Editing a nanobody against a YhcH/YjgK/YiaL family protein

The starting design was a nanobody modelled against a YhcH/YjgK/YiaL family protein from Bacillaceae. Its CDR3 lay along the target's strands, while CDR1 reached toward a group of acidic side chains.

Target sequence: MIVNHISQYNSYKGINEKFDKAFEYIQNTNVDHLEPGSYELEGEELFLNVVEYETKNAEERVWESHKKYIDIQIILEGKEFIGYELFDRMTIKEDYNEENDIYFLEGNLQSRVLLQKGDFIICYPQDAHMAGMMVNGQEKVRKAVFKVKL

Starting nanobody: QVQLQESGGGLVQAGGSLRLSCTVSGRIPRSNDMGWFRQAAGKGREFVAAMGWSSGKTYHTDSVKGRFTISKDSAKNTMYLQMNSLKPEDTAVYYCAHIVGLHIPDGDFEVLNWGQGTQVTVSS

Here is the predicted structure of the unmutated complex.
């Protein structure tokens, strides 16, 4: 798991070629005009989902993890807390859904980080996460989610 | 980009039926699910029903289970919501959506794309 602001990405260059491509794309795009949708950067190897939703209480959110893809999540508008836990410390709530590349999990919320505009988190398959938790009440979040194939 | 267009809304008496359609244009991303949401006046948008695009598996919120049925016609790129036994409390603007993160018990979804909405009004 990696958490930082997009302005600090140079410290992580060279870890993964597709991370470098994803961050180059987002830095060269006017994010205020990046609308919800699905965008292909390199076919199934690298694509972008721009999503929007309202933040909710932690009790209304669900833990998830992925198996085939690494998530790079970048806040474009709004703010949220995201919970983190090691996958091996979680209980599987629903069996792996291959269509959506997702596990749903159960566990305690012990660690969380605040993500604001320009903050990113990189979640590997071992990084269980619970996104979309409200900070100071319910608000709209627009988020870039890059999917990097393993 | 994917575009979503709802149709089939209107005025209907309580106990009646309507069928909503959502026509999808553009390239549908693999592994994206589809859903119906509704928004009554003065309330937030609420989840109604969802389906896996490839699997065809469906989920309906409890308040509509047994009355509403989500379905698709892949040849026409169209999703449907058949609404039977309509009640005044079903009055809302209905939206179709592309969603990710389908979690069957809780309707915990992130929306990729919204339709423009279609009004359904159920008179008593």
């Amino acid at each position: 798991m990696i958490v930082n602001h997009i302005s600090q990405y140079n410290s992580y260059k060279g870890i993964n070629e597709k991370f470098d491509k994803a961050f180059e794309y987002i830095q060269n795009t006017n994010v205020d005009h990046l609308e919800p949708g699905s965008y292909e950067l390199e076919g199934e190897e690298l694509f972008l989902n721009v999503v929007e939703y309202e933040t909710k209480n932690a009790e209304e959110r669900v833990w998830e993890s992925h198996k085939k893809y690494i998530d790079i999540q970048i806040i474009l508008e709004g703010k949220e807390f995201i919970g983190y836990e090691l996958f091996d410390r979680m209980t599987i709530k629903e069996d792996y859904n291959e269509e959506n590349d997702i596990y749903f999990l159960e566990g305690n919320l012990q660690s969380r980080v605040l993500l604001q505009k320009g903050d990113f988190i990189i979640c590997y398959p071992q990084d269980a996460h619970m996104a979309g938790m409200m900070v100071n009440g319910q608000e709209k979040v627009r988020k870039a989610v890059f999917k990097v194939k393993l | 980009q994917v575009q979503l267009q709802e149709s089939g809304g209107g005025l209907v008496q309580a106990g009646g039926s309507l069928r909503l359609s959502c026509t999808v244009s553009g390239r549908i991303p693999r592994s994206n699910d589809m859903g119906w949401f509704r928004q009554a006046a003065g309330k937030g948008r609420e989840f109604v029903a969802a389906m896996g695009w490839s699997s065809g598996k469906t989920y309906h919120t409890d308040s509509v289970k047994g009355r509403f049925t989500i379905s698709k016609d892949s040849a026409k790129n169209t999703m449907y919501l058949q609404m039977n036994s309509l009640k005044p409390e079903d009055t809302a603007v209905y939206y179709c959506a592309h969603i990710v993160g389908l979690h069957i018990p809780d309707g915990d979804f992130e929306v990729l794309n919204w339709g423009q909405g279609t009004q359904v009004t159920v008179s008593s």

All structures and outcomes here are model predictions, untested by experiment. Residues are numbered sequentially along each chain, not by an antibody scheme, and every edit is to the binder.

In CDR1, Arg27 and Arg30 formed salt bridges with target Glu40 and Glu44. In CDR3, Val111 and Leu112 made backbone hydrogen bonds with target Glu52 and Gly37, while His103, Asp106, Asp108 and Glu110 added side-chain contacts. This design was the first running best.

Trial 1 made Ser55Arg + Leu102His + Leu112Val. Ser55 had no steady contact, Leu102 grazed target Phe104, and Leu112 packed against target Gly37, Asn49 and Val51. This form was predicted to grip the target less tightly. It had no reliable pose; the shorter valine may have underfilled leucine's place, though the other edits could also be responsible.

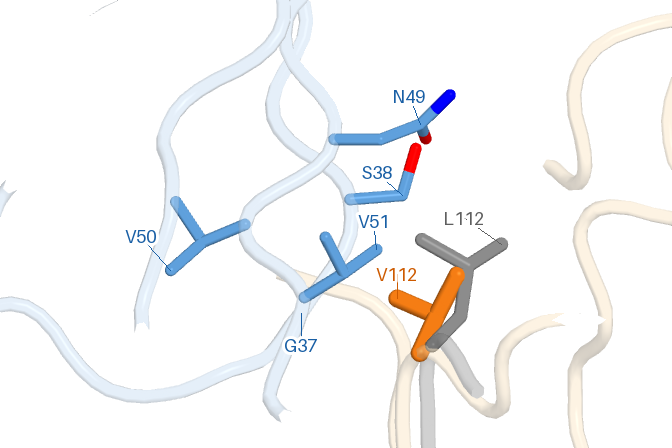
Leu112Val near target Gly37, Asn49 and Val51, with the old side chain gray, the new one orange and target residues blue. Here and below, any dashes link polar atoms that lie close in one sampled model; the text follows the consensus of the predictions, so the two can differ.

Trial 2 tried Ser31Arg + Val111Ile + Leu112Ile, changing a serine that brushed target Asn100 and both residues backbone-bonded to the target's strands. With these edits, predicted binding weakened. The placement became uncertain. Isoleucine branches closer to the backbone than leucine, so its shape may have suited position 112 poorly.

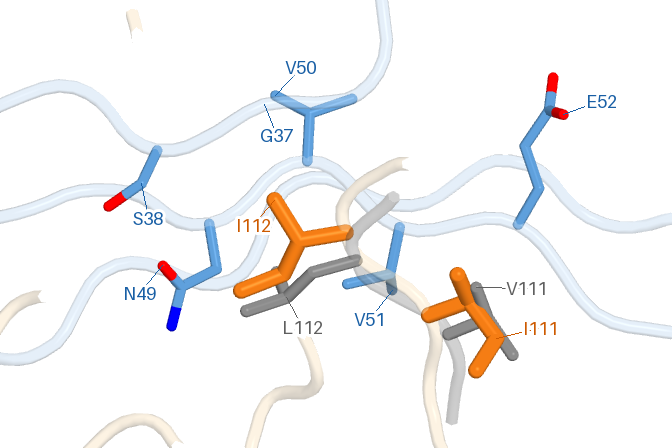
Leu112Ile and Val111Ile near target Gly37, Asn49, Val51 and Glu52.

Trial 3 combined Pro29Leu + Ser54Asn + Pro105Glu. The old residues only skimmed target Ser38, Glu99 and Glu94, respectively. The variant was predicted to bind more tightly and became the running best. Leu29 packed against target Glu40 and Phe47, and Asn54 hydrogen-bonded to target Glu99. These gains plausibly outweighed the loss of Arg30's salt bridge and the placement of Glu105 beside the like-charged target Glu94.

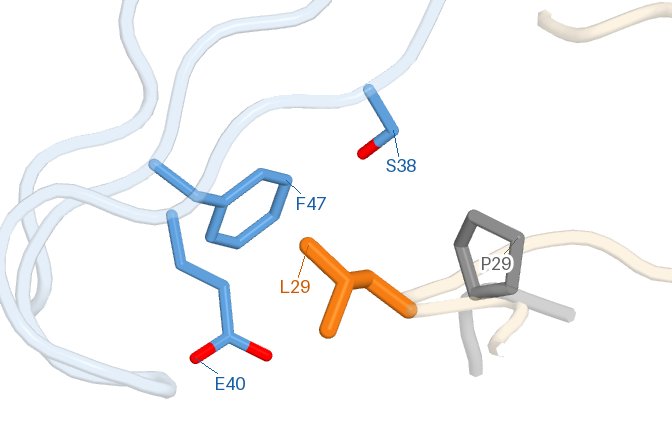
Pro29Leu near target Ser38, Glu40 and Phe47.

Trial 4 made His103Leu + Val111Trp. His103 hydrogen-bonded to target Glu94 and packed against Val62, Lys93 and Phe104; Val111 held target Glu52 through its backbone. Against the running best, the variant ranked lower for predicted binding. Trp111 packed against target Pro36 and Glu52, but Leu103 made no steady contact, and Asp106 lost its salt bridge to target Lys93. Leucine cannot supply histidine's side-chain hydrogen bond, which may explain part of the decline.

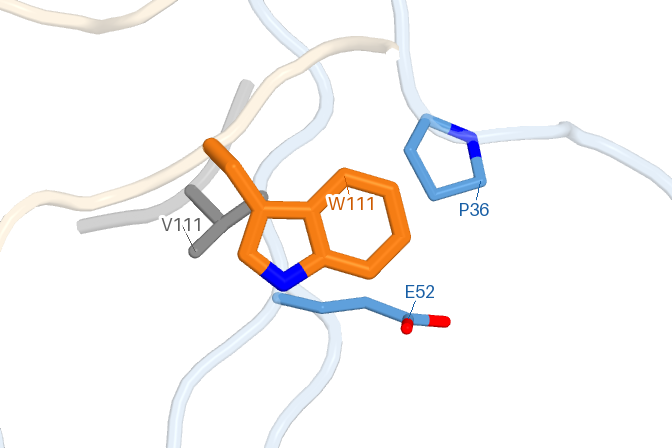
Val111Trp near target Pro36 and Glu52.

Trial 5 tried Arg30Asp + Asp108Tyr. Arg30 now rested on target Phe47, and Asp108 formed salt bridges with target Lys56 and Arg61. The computed strength of binding shrank sharply. No dependable pose emerged. Tyrosine removed the charge behind those bridges, while Asp30 may have been repelled by the acidic surface facing CDR1.

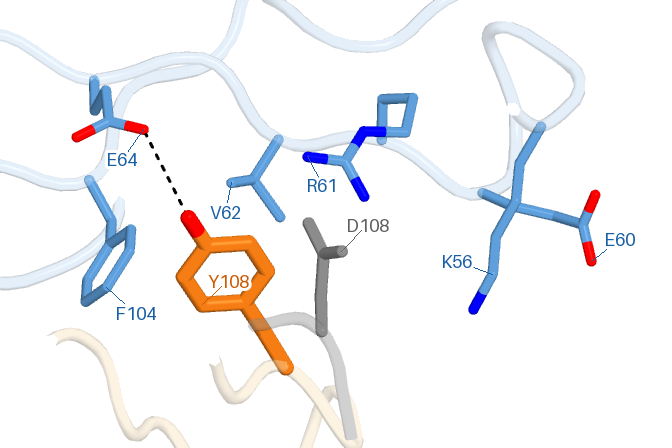
Asp108Tyr near target Lys56, Arg61 and Val62.

Trial 6 combined Asp33Gly + Gly101Tyr + Gly107Pro. Asp33 hydrogen-bonded to target Asn100, Gly101 grazed target Ile102 and Phe104, and Gly107 grazed target Lys56. This form was expected to grip far less tightly. It could not be placed confidently. Besides the removal of Asp33's side chain, exchanging glycines for a bulky ring and a rigid proline may have distorted CDR3.

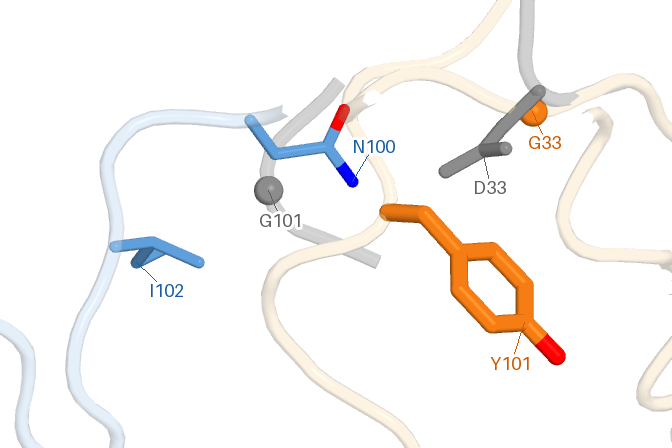
Gly101Tyr and Asp33Gly near target Asn100 and Ile102, with the variant laid onto the earlier pose.

Trial 7 made Ser31Asn + His103Asp + Asp106Ala. Ser31 lay lightly against target Asn100, His103 bonded to target Glu94, and Asp106 paired with target Lys93. With these edits, modelled binding weakened greatly. The pose was unresolved. Aspartate at 103 would put negative charge near Glu94, and alanine cannot form a salt bridge, so either could have contributed.

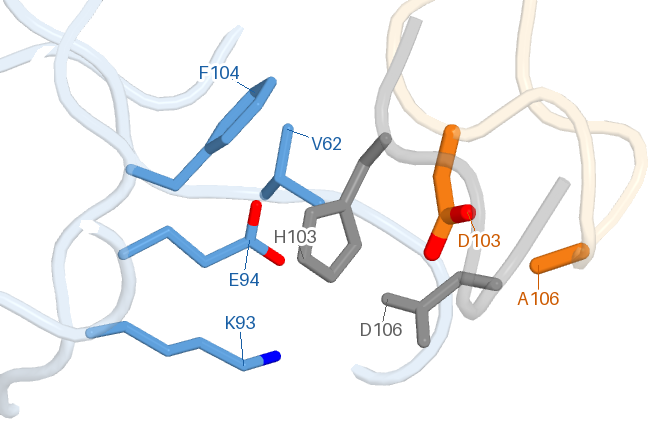
His103Asp and Asp106Ala near target Val62, Lys93, Glu94 and Phe104.

Trial 8 tried Gly107Ser + Glu110Asp. Gly107 brushed target Lys56, while Glu110 packed against target Val51 and Tyr53 and formed a salt bridge with Lys143. The variant was predicted to bind far less tightly than the running best. Ser107 made a backbone hydrogen bond to Lys56, Asp110 kept its packing but switched to target Arg61, and Asp108 lost its bridge to Lys56. This reshuffling does not readily explain so large a drop.

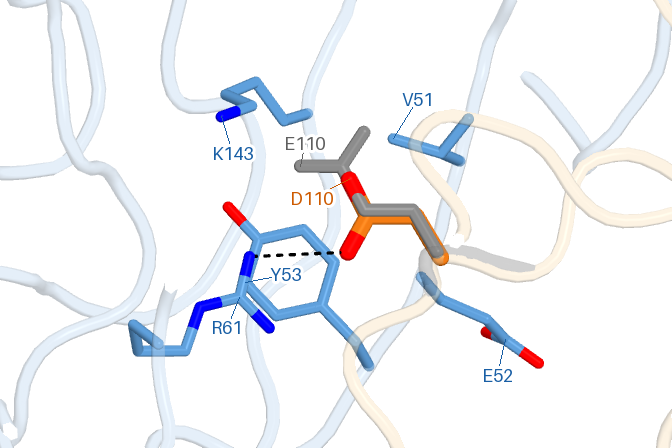
Glu110Asp near target Val51, Tyr53, Arg61 and Lys143.

Trial 9 paired Arg27Ile + Asn54Ala, replacing the residues that formed a salt bridge with target Glu40 and a hydrogen bond with target Glu99. Benchmarked against the running best, it ranked far lower for predicted binding. No convincing pose remained, probably because neither nonpolar replacement could engage a carboxylate.

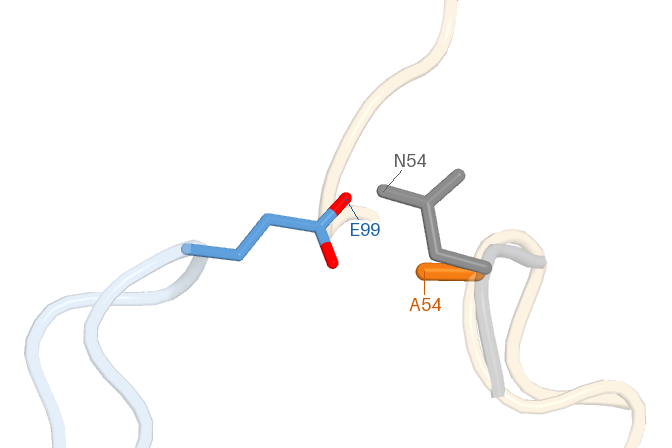
Asn54Ala near target Glu99, with the variant laid onto the earlier pose.

Trial 10 combined Asp33Asn + Leu102Ile + Leu112Glu. Asp33 bonded to target Asn100, Leu102 skimmed target Phe104, and Leu112 sat against target Gly37 and Asn49. The expected strength of binding fell steeply. The model gave no trustworthy placement. Glutamate was the most drastic change, and burying its charge where leucine had packed would likely be costly.

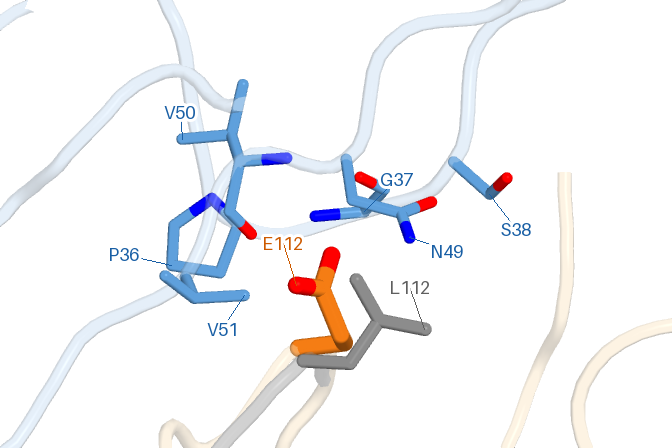
Leu112Glu near target Gly37, Asn49 and Val51, with the variant laid onto the earlier pose.

Trial 11 made Gly101Trp + Leu112Met. Gly101 lay just within reach of target Ile102 and Phe104, and Leu112 packed against target Gly37 and Asn49. This form was predicted to hold the target much less tightly. Its pose was again uncertain. Position 101 may lack room for a ring, and flexible methionine may not reproduce leucine's fit.

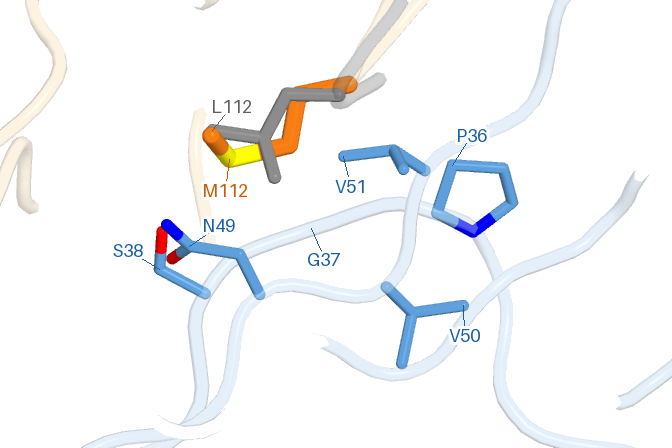
Leu112Met near target Gly37, Asn49 and Val51.

Trial 12 tried Asn32Gln + Asn54Arg. Asn32 had no steady contact, while Asn54 packed against and hydrogen-bonded to target Glu99. With these edits, predicted binding improved, giving a new running best. Gln32 hydrogen-bonded to target Ser38 and Asn49, presumably thanks to its extra length. Arg54 lost the hydrogen bond but kept the packing, bringing positive charge to an acidic loop. Elsewhere, Arg30 moved off target Phe47, and Asp106 lost its bridge to target Lys93.

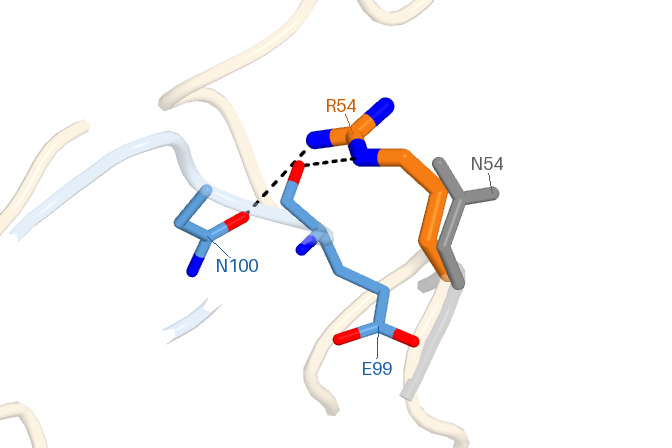
Asn54Arg near target Glu99 and Asn100, with the old binder laid onto the new pose.

Trial 13 combined Arg30Gly + His103Asp + Asp108Leu. Arg30 packed against target Tyr69, Asn100 and Asp101 and bonded to the Glu98 backbone, close to the like-charged Lys68. His103 engaged target Glu94 and Phe104, while Asp108 now only brushed target Arg61 and Val62. The variant was predicted to bind far less tightly. Gly30 and Leu108 made only glancing contact, and Asp103 had no steady partner. Gln32's hydrogen bonds also vanished, suggesting that the loosening spread beyond the edited sites.

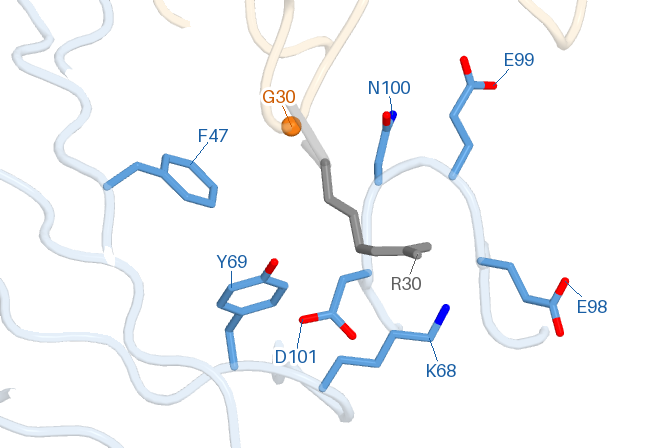
Arg30Gly near target Phe47, Lys68, Tyr69 and Glu98.

Trial 14 made Arg30Ser + Glu110Asp. Arg30 still lay against target Tyr69 and near Lys68, while Glu110 packed against target Val51 and Tyr53, no longer bridging to Lys143. The variant ranked higher for predicted binding and became the running best. Ser30 packed against target Phe47 and Tyr69 and made a backbone hydrogen bond to Glu44; Asp110 kept only Val51. Serine may have fitted more closely while relieving repulsion from Lys68. Glu110Asp had also appeared in trial 8, so its effect seems to depend on its context or accompanying edit.

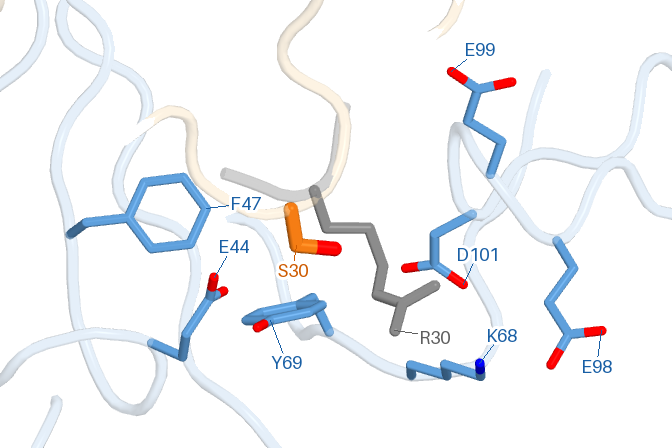
Arg30Ser near target Glu44, Phe47, Lys68 and Tyr69.

Trial 15 tried Trp53Thr + Arg54Thr. Trp53 made a backbone hydrogen bond to target Glu99, and Arg54 now formed a salt bridge with target Glu44. The modelled strength of binding shrank greatly. The pose shifted: Thr54 bonded to Glu99, but Thr53 had no steady contact, and Ser30 lost its hold on target Glu44 and Tyr69. The larger CDR2 side chains may have helped to seat CDR1.

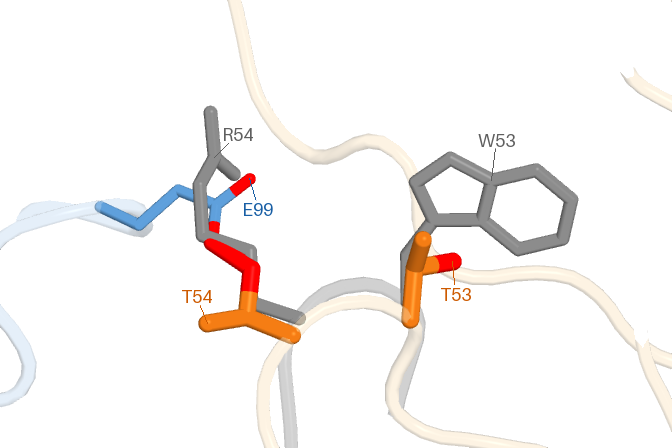
Arg54Thr and Trp53Thr near target Glu99, with the old binder laid onto the new pose.

The overall best was the design from trial 14, carrying Pro29Leu + Arg30Ser + Asn32Gln + Ser54Arg + Pro105Glu + Glu110Asp. It was predicted to bind far better than the start, with a confidently modelled interface.

Final nanobody: QVQLQESGGGLVQAGGSLRLSCTVSGRILSSQDMGWFRQAAGKGREFVAAMGWRSGKTYHTDSVKGRFTISKDSAKNTMYLQMNSLKPEDTAVYYCAHIVGLHIEDGDFDVLNWGQGTQVTVSS

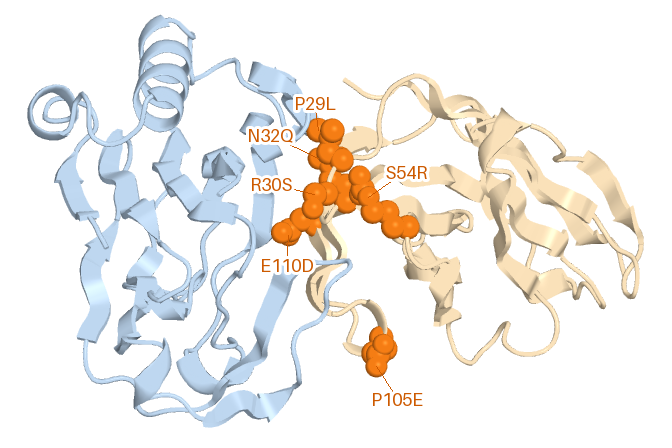
The final complex, with the target pale blue, the binder pale orange and side chains that differ from the start as orange spheres.

No edit was tried alone, so the lessons rest on combinations. On the target's acidic side, the predictions favored positive residues at binder positions 27 and 54, paired with target Glu40 and Glu44. They favored leucine at 29 and a small serine at 30 against target Phe47, glutamine at 32 reaching target Ser38 and Asn49, and keeping Trp53 beside target Glu99. In CDR3, they favored His103 against target Glu94 and Phe104, and Leu112 against target Gly37 and Asn49, while the original salt bridges proved dispensable in the final pose. They disfavored variants that replaced Leu112 or His103, put an aromatic ring at 101, placed aspartate or glycine at 30, or removed the positive charges facing the target's glutamates.